Our target is an Mth938-like domain-containing protein from Pseudomonadota, and the binder is a nanobody. No one has measured binding here: both the structures and the effects of each swap are the output of a structure prediction model.

Target sequence: MKFSEEGKNTEQRIQAYGEDWVRINNQQLNQACIVSHNQLLTDWKVTHFSQLEPVQLKTLLDCDADVFIIGTGKKQQLPSPTIHRALIEQGKGFEIMTTAAACRTYNVLLGEGRKVACALFFDTGLVA

Starting nanobody: EVQLVESGGGLVQAGGSLRLSCVASGITVGSNQFAWYRQPPGNERDWVATIAFVDKDYADSVKGRFTVSRDNAKNTLYLQMNSLEPEDTATYYCWDYRNAIWGQGTLVTVSS

This is the structural model for those sequences.
């Protein structure tokens, strides 16, 4: 197992998180984003998991990663058949979970030296 | 062919326990992601619990009462349900994220 230089290999580590927010690179975020070992994308043009279309999914799948994690918000949601098929067909591992679980899973896999990309969705703007 | 077969449902009194099983064939339950969902009478399927590569996760309504697990030697997923309440009455399904496959379901009825 590669022992990372903690500041360098964990610069894209999720520093803190809640159900409706995440802190990455000393930024607190509450809108949909993609984080991977080498990038943070905050201008992703999709707000909630239920609105995800193949074109936005492509942005995640194009990341330099061997496994994809999707946090669907406070509750775990099923992907649409179209999104699910695309995830299956791309051939790499993927997992779909609550955003809190996704944050934990991402940090564990990143710490193990895995190339992981993680899409995080939040319930921001939804009426409870 | 990939199949998931649930069993272990039945009638139980409130406060009781049941363990549901989901036996997989055509696929390995190992490090793949699976979930339990339930469909209360007249309602949509609701997420209950997930067992993933790194972690397990639970809906708020079942945290502390339900436990998801797997036995790779038996290629089986389990849902241990304790402190059952009438609101837990539903058909319980296991779900395979990798193949987008549901099992047939097993009915749990919790009487007061």
């Amino acid at each position: 197992m590669k022992f990372s230089e903690e500041g360098k290999n964990t610069e894209q580590r999720i520093q803190a998180y809640g159900e409706d927010w995440v802190r990455i690179n000393n930024q607190q975020l509450n809108q949909a984003c993609i984080v991977s070992h080498n990038q943070l994308l905050t201008d992703w043009k999709v707000t909630h998991f239920s609105q995800l279309e193949p074109v936005q999914l492509k942005t995640l799948l194009d990341c330099d990663a061997d496994v994809f994690i999707i946090g669907t918000g406070k509750k775990q949601q099923l992907p649409s058949p179209t999104i699910h098929r695309a995830l299956i067909e791309q051939g790499k591992g993927f997992e779909i979970m609550t955003t809190a679980a996704a944050c934990r899973t991402y940090n564990v896999l990143l710490g193990e030296g895995r190339k992981v990309a993680c899409a995080l969705f939040f319930d921001t703007g939804l009426v409870a | 062919e990939v199949q998931l077969v649930e069993s272990g449902g039945g009638l139980v009194q409130a406060g009781g326990s049941l363990r549901l099983s989901c036996v997989a064939s055509g696929i390995t339950v190992g490090s793949n992601q699976f979930a339990w969902y339930r469909q209360p009478p007249g309602n949509e399927r609701d997420w209950v619990a997930t067992i993933a590569f790194v972690d397990k996760d639970y809906a708020d309504s079942v945290k502390g009462r339900f436990t998801v697990s797997r036995d790779n030697a038996k290629n089986t997923l389990y849902l241990q349900m304790n402190s059952l309440e009438p609101e837990d009455t539903a058909t319980y399904y296991c779900w395979d994220y990798r193949n987008a496959i549901w099992g047939q379901g097993t009915l749990v009825t919790v009487s007061s």

Residues are numbered straight along each chain, not by an antibody scheme.

In the model, the nanobody sits across a strand of the target running from Phe94 to Met97, flanked by two helices. Its CDR2 faces the helix that carries Ala101, Arg104, Thr105, Val108 and Leu109. There the binder's Asp55 forms a salt bridge with Arg104, Asp57 hydrogen-bonds to Thr98, and Phe53 uses its backbone to hydrogen-bond to Glu95. CDR3 covers the other side, with the binder's Trp95 against Leu78 and His84, and its Tyr97 reaching Gln76, His84 and Ile96. From CDR1, Gln33 meets Glu95 and Ile96. This design is the first reference.

## Candidate 1: S31N with D55M

What S31N and D55M produce together, where the target is concerned, is predicted to be essentially unaltered binding. The reference stays as it is. In CDR1, the binder's Ser31 only grazed Glu95, and Asn31 finds no lasting contact. In CDR2, Asp55 gives up its salt bridge with the target's Arg104, while Met55 lies against Ala101 and Arg104. Perhaps Met's greasy contact makes up for the lost charge pair.

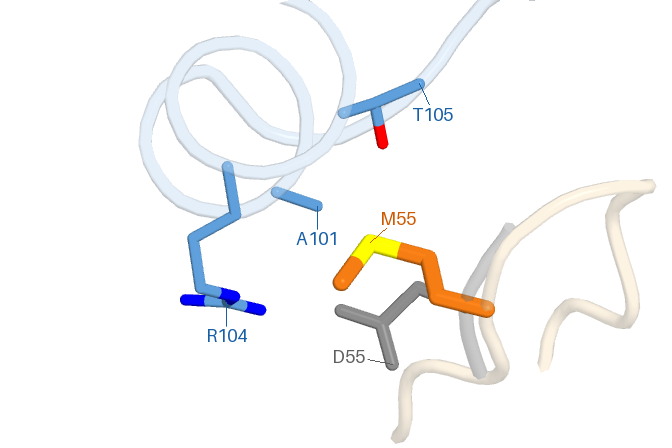
Old side chain in gray, new one in orange, target in blue: D55M beside Ala101, Arg104 and Thr105. Here and below, any dashes link polar atoms that lie close in one sampled model; the text counts only contacts that most of the models share.

## Candidate 2: A52K with Y97V

Looked at A52K plus Y97V today. Predicted call: much weaker binding, so neither swap is kept. In CDR2, the binder's Ala52 merely brushed Glu95 and Met97; Lys52 now rests on Glu95. In CDR3, Val97 keeps the backbone hydrogen bond to His84 and the contact with Ile96, but loses Tyr97's hydrogen bond to Gln76. Val has neither a ring nor a polar group, which may hurt here. Nearby, Phe53 also loses its backbone hydrogen bond to Glu95. The pair can't be untangled.

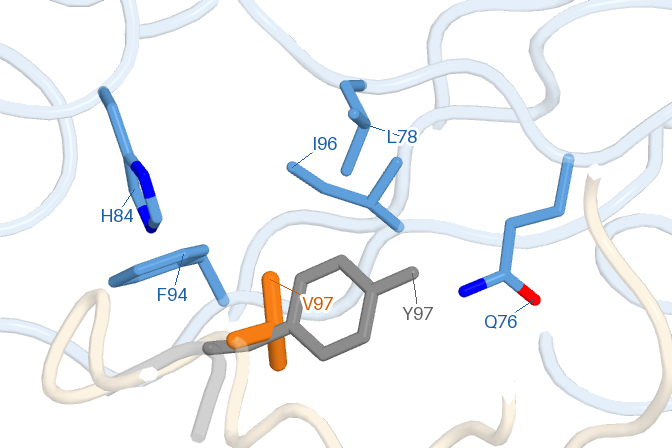
Y97V, with the target's Gln76, Leu78, His84, Phe94 and Ile96.

## Candidate 3: R98M

It is the R98M variant whose binding is assessed here, and that binding is predicted to be on par with the reference's, which stays put. Arg98, in the binder's CDR3, made only glancing contact with the target's Ile88 and Phe94. Met98 settles against Phe94, a sensible match of two hydrophobic side chains. Away from the swap, the binder's Asp60 gains a salt bridge with Lys74. Neither gain shows up as a clear change in predicted binding.

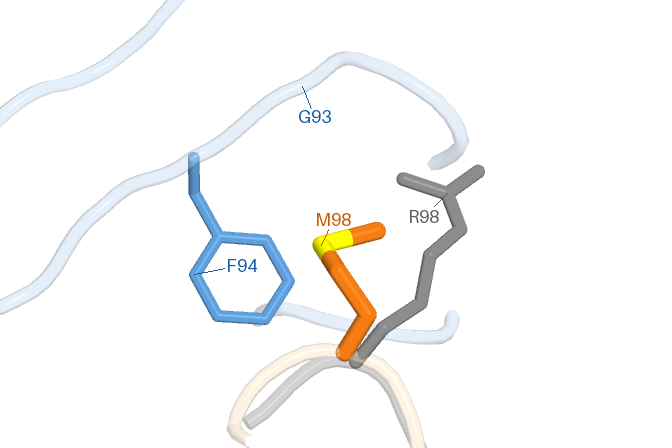
R98M, near the target's Gly93 and Phe94.

## Candidate 4: D57Y with A100I

Grafting D57Y and A100I onto the reference is predicted to loosen its grip on the target, so both are dropped. In CDR2, Asp57's hydrogen bond to Thr98 gives way to a Tyr57 that hydrogen-bonds to Gln76 and covers Met97, Thr98 and Ala101. In CDR3, Ala100 sat against His84, whereas Ile100 sits against Ile88. Those are more contacts, not fewer, but the binder's Trp47 loses its hydrogen bond to Gln76 and Phe53 its backbone one to Glu95. The larger side chains may be disturbing their neighbors; which one matters more is unknown.

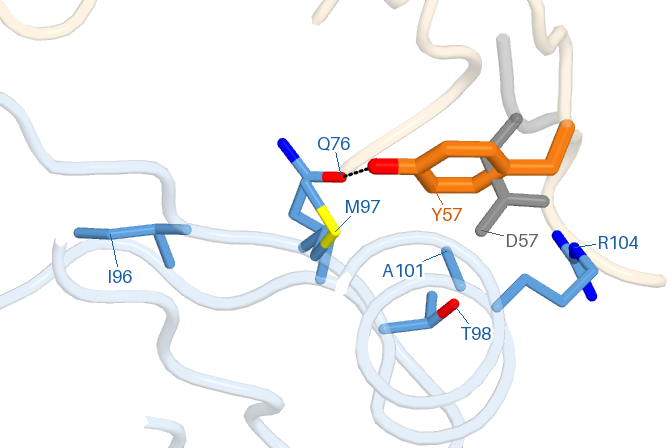
D57Y, with the target's Gln76, Ile96, Met97, Thr98, Ala101 and Arg104.

## Candidate 5: T50L with A100S

With T50L and A100S, the binder may well bind the target far less avidly, by the model's reckoning. The reference is unchanged. In CDR2, Thr50 hydrogen-bonded to the target's Gln76; Leu50 can't, though it touches both Gln76 and Met97. In CDR3, Ser100 swaps Ala100's packing against His84 for a hydrogen bond to it. The binder's Trp47 loses its hydrogen bond to Gln76, and Trp95 its contact with His84. Less polar pairing at Gln76 is a plausible part of the cost, but the two swaps arrive together and the blame can't be divided.

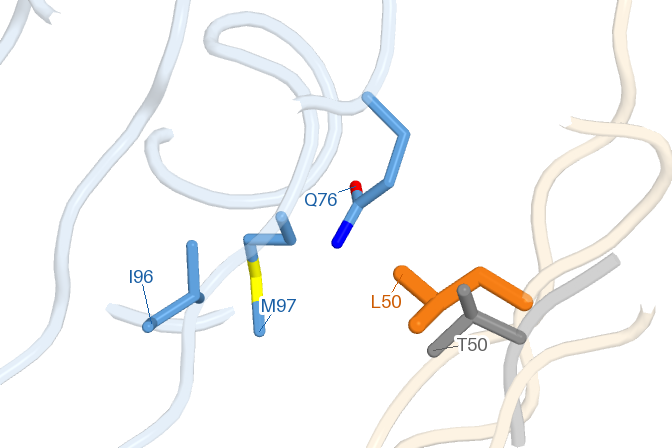
T50L, facing the target's Gln76, Ile96 and Met97.

## Candidate 6: Y97K

Y97K, compared with the reference, is predicted to reduce affinity for the target sharply, and it isn't adopted. On paper Lys97 looks busy: it forms a salt bridge with the target's Glu95, hydrogen-bonds to the backbone of Phe94 and keeps its own backbone hydrogen bond to His84. What goes missing is Tyr97's hydrogen bond to Gln76 and its contact with Ile96. A likely reading is that a new charge pair doesn't replace an aromatic ring with a polar tip in this spot.

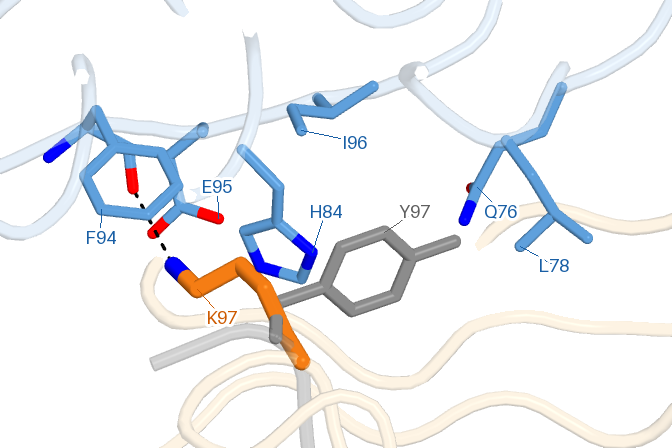
Y97K, among the target's Gln76, Leu78, His84, Phe94, Glu95 and Ile96.

## Candidate 7: F53L with D55E

What F53L and D55E produce, where the target is concerned, is tighter predicted binding. Both CDR2 swaps are carried forward, giving a new reference. Leu53 repeats Phe53's contacts, a backbone hydrogen bond to Glu95 and packing against Leu109. Glu55 keeps Asp55's salt bridge with the target's Arg104 and also touches Ala101. Glu carries the same charge as Asp on a longer side chain, which may explain the extra reach. Still, the swaps come as a pair, so neither can claim the gain.

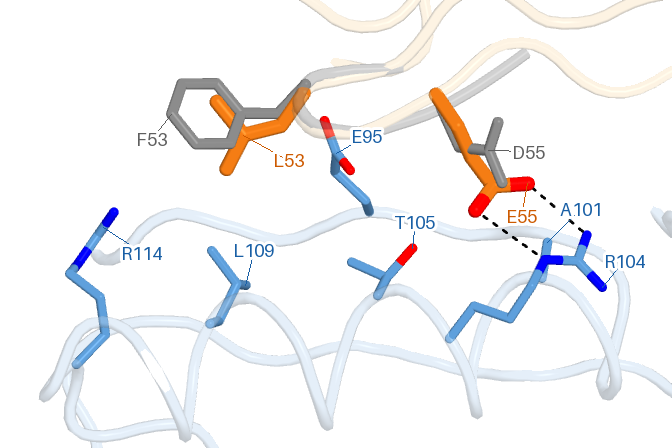
F53L and D55E, with the target's Glu95, Ala101, Arg104, Thr105, Leu109 and Arg114.

## Candidate 8: L53Y with E55Y

Looked at L53Y plus E55Y today. Predicted call: weaker binding, and the reference keeps Leu53 and Glu55. Tyr53 makes the same contacts as Leu53, with Glu95 and Leu109. Tyr55 covers the target's Met97 and Ala101 but has no charge to offer Arg104, so the salt bridge is gone. The binder's Trp47 and Thr50 also lose their hydrogen bonds to Gln76. Two bulky rings side by side may be crowding CDR2, though the contacts don't settle which one does the harm.

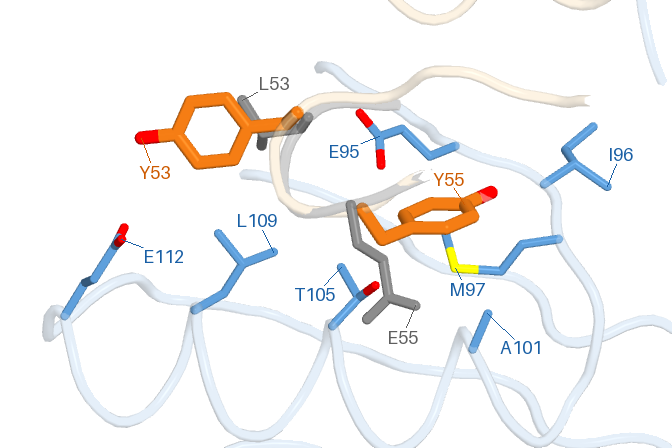
L53Y and E55Y, near the target's Glu95, Ile96, Met97, Ala101, Thr105, Leu109 and Glu112.

## Candidate 9: A52S with L53R

It is the A52S and L53R variant whose binding is assessed here, and that binding is predicted to be stronger than the reference's. Both swaps stay, and the reference moves on. Ser52 grazes Glu95 and Met97 just as Ala52 did. Arg53 holds the backbone hydrogen bond to Glu95, trades Leu53's packing on Leu109 for a salt bridge with the target's Glu112, and sits uncomfortably close to Arg114, which has the same charge. Attraction to the acidic residues probably outweighs that repulsion, but the swaps weren't tested apart.

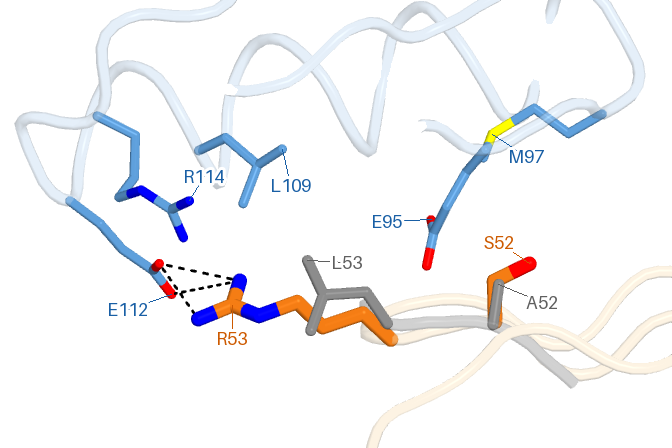
A52S and L53R, with the target's Glu95, Met97, Leu109, Glu112 and Arg114.

## Candidate 10: R98Y

Grafting R98Y onto the reference is predicted to loosen its grip on the target badly, so Arg98 remains. This is odd from the contacts alone. Arg98 only skimmed the target's surface, while Tyr98 packs against Ile88 and Phe94 and adds a backbone hydrogen bond to His84. Nothing listed is lost. Since the slimmer Met98 was tolerated earlier, the bulk of the ring is one suspect, but the contacts don't explain the drop.

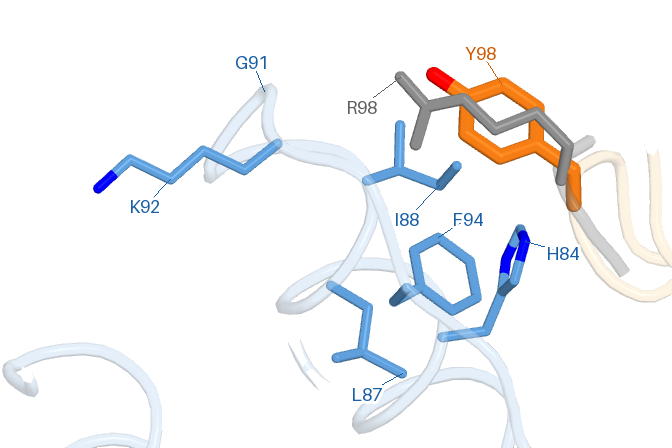
R98Y, close to the target's His84, Leu87, Ile88, Gly91, Lys92 and Phe94.

## Candidate 11: T50L with R53S

With T50L and R53S, the binder may well bind the target just as before, according to the model. The reference keeps Thr50 and Arg53. Leu50 lies on the target's Met97, where Thr50 only brushed Gln76. Ser53 retains the backbone hydrogen bond to Glu95 and adds one from its side chain, but gives up Arg53's salt bridge with Glu112. It also escapes the like charge of Arg114, so gains and losses may roughly cancel.

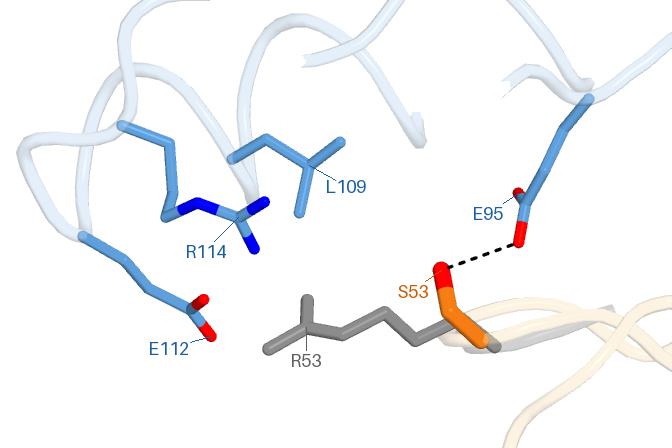
R53S, with the target's Glu95, Leu109, Glu112 and Arg114.

## Candidate 12: R53L with R98Y

R53L and R98Y, compared with the reference, are together predicted to reduce affinity for the target severely. Neither is kept. Leu53 returns to packing on Leu109 and holds the backbone hydrogen bond to Glu95, without the salt bridge to Glu112. Tyr98 again packs on Ile88 and Phe94, and the binder's Trp95 loses its contact with His84. R98Y alone already brought a large predicted drop, so it could account for much of this one; the share due to Leu53 is unclear.

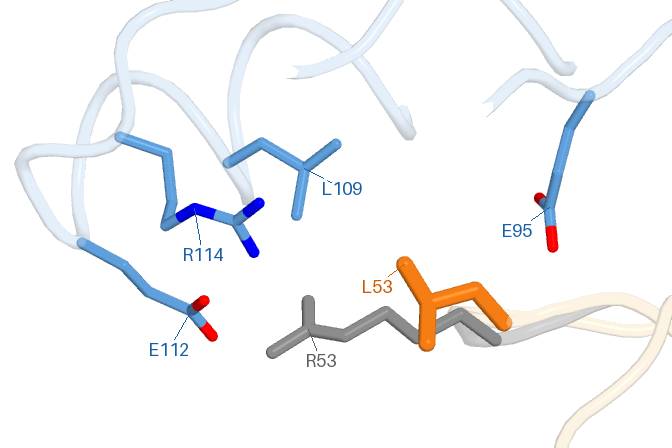
R53L, with the target's Glu95, Leu109, Glu112 and Arg114.

## Candidate 13: T50L with S52A

What T50L and S52A produce, where the target is concerned, is predicted to be practically unaltered binding. The reference stands. Leu50 again swaps a faint touch on Gln76 for packing on the target's Met97, a reasonable hydrophobic pairing. Ala52 grazes Glu95 and Met97 exactly as Ser52 did. With so little contact at position 52, it's no surprise that losing a small polar group there changes little.

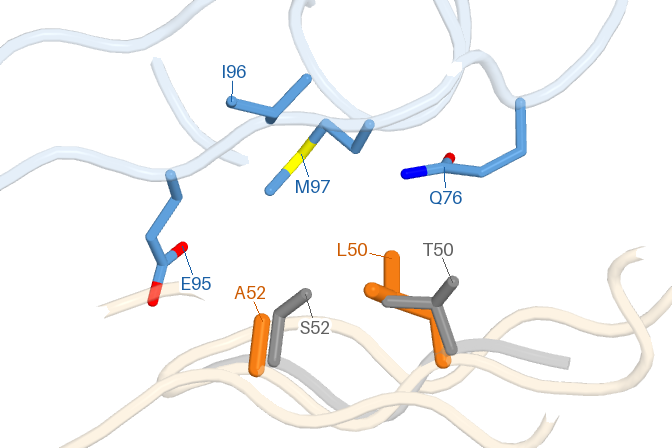
T50L and S52A, with the target's Gln76, Glu95, Ile96 and Met97.

## Candidate 14: R53G

Looked at R53G today. Predicted call: much weaker binding, so Arg53 stays. Gly53 has no lasting contact with the target at all. The salt bridge with Glu112 goes, and so does the backbone hydrogen bond to Glu95 that Phe, Leu, Tyr, Arg and Ser all kept when placed here. Next door, the binder's Val54 loses its contact with Val108. Gly has no side chain and makes a loop more flexible, which may be why this stretch of CDR2 lets go.

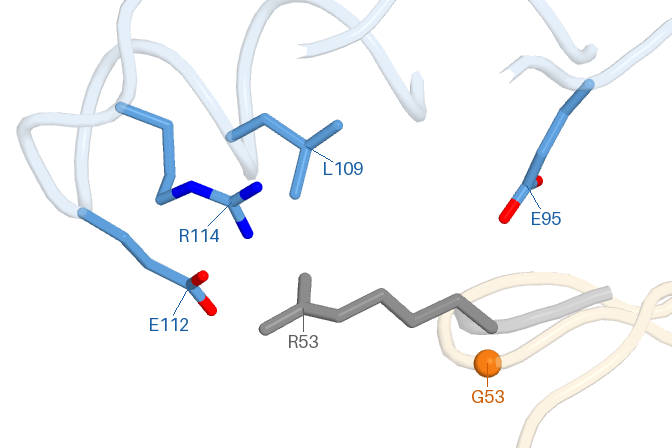
R53G, with the target's Glu95, Leu109, Glu112 and Arg114.

## Candidate 15: D57E

It is the D57E variant whose binding is assessed here, and that binding is predicted to be stronger than the reference's. Glu57 is adopted. Asp57 had a single hydrogen bond to Thr98. Glu57 keeps it, adds another to the backbone of Thr98, and packs against Thr98 and Ala101. The longer side chain, with its charge unchanged, probably reaches what Asp couldn't. The binder's Trp47 loses its contact with Thr98, apparently an affordable price. This swap came alone, so the predicted gain is its own.

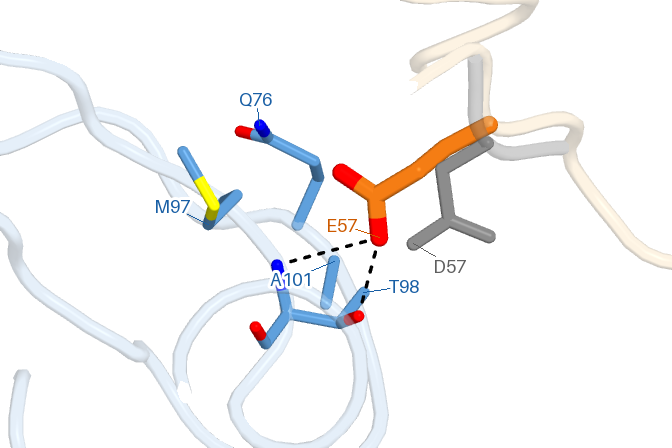
D57E, with the target's Gln76, Met97, Thr98 and Ala101.

## Candidate 16: Y97E

Grafting Y97E onto the reference is predicted to loosen its grip on the target, and Tyr97 is retained. Glu97 keeps the backbone hydrogen bond to His84, packs on Phe94, Glu95 and Ile96, and hydrogen-bonds to the backbone of Ile96. It loses the hydrogen bond to Gln76, and it places a negative charge against the target's own Glu95, which is likely unfavorable. In CDR2, Arg53 loses its backbone hydrogen bond to Glu95.

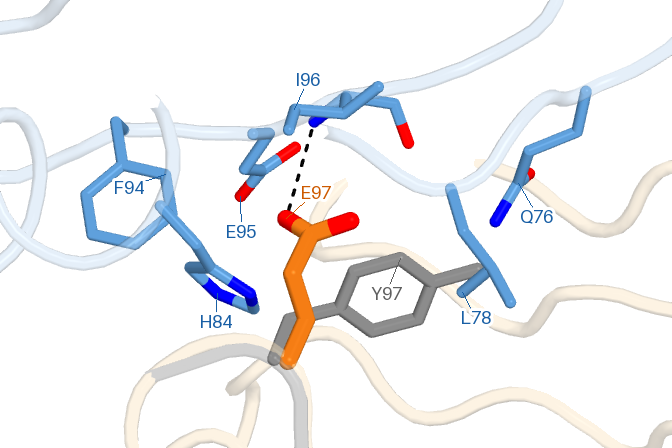
Y97E, among the target's Gln76, Leu78, His84, Phe94, Glu95 and Ile96.

## The final design

The best design is therefore the reference from D57E. It differs from the start by A52S, F53R, D55E and D57E, all in CDR2, and is predicted to bind far more strongly than the start.

Final nanobody: EVQLVESGGGLVQAGGSLRLSCVASGITVGSNQFAWYRQPPGNERDWVATISRVEKEYADSVKGRFTVSRDNAKNTLYLQMNSLEPEDTATYYCWDYRNAIWGQGTLVTVSS

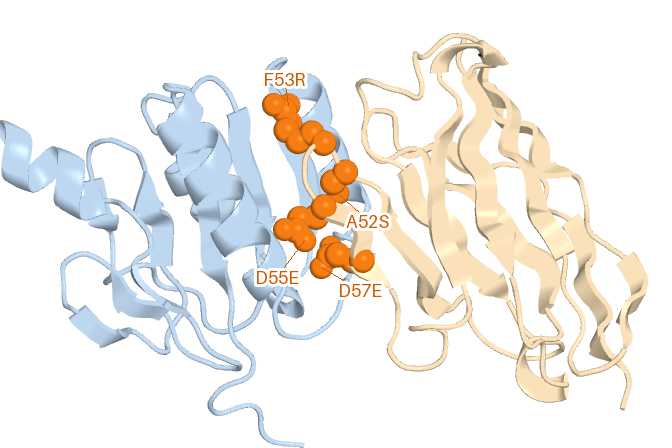
The whole final complex, target in pale blue and binder in pale orange, with the side chains that differ from the start as orange spheres.

## What this target wants from a binder

The predictions favor a CDR2 that meets the target's helix and Thr98 with long acidic side chains. At position 57, Glu beats Asp on its own merits, reaching Thr98 and Ala101. At 55, Glu pairs with Arg104 and came in with a gain, though alongside F53L; Met in place of Asp cost nothing visible, so the salt bridge may help without being essential.

Position 53 needs a side chain and a steady backbone hydrogen bond to Glu95. Arg suits the acidic surroundings, and in the final model its salt bridge is with Glu95 itself. Ser looked equivalent when paired with T50L, while Gly is best avoided.

In CDR3, the predictions favor keeping Tyr97, whose ring and hydrogen bond to Gln76 were not replaced by Lys, Glu or, in a paired test, Val. At 98, Arg or Met is tolerated and Tyr is not. Small Ala100 looks like the safe choice beside His84, though both alternatives were tested only in pairs. Positions 50 and 52 seem more forgiving: Leu50 passed twice in later references, and Ser and Ala at 52 look interchangeable.

The broader lesson is that more contacts didn't reliably mean better predicted binding. Here the model rewards extending a side chain that already fits more than replacing it with a different kind.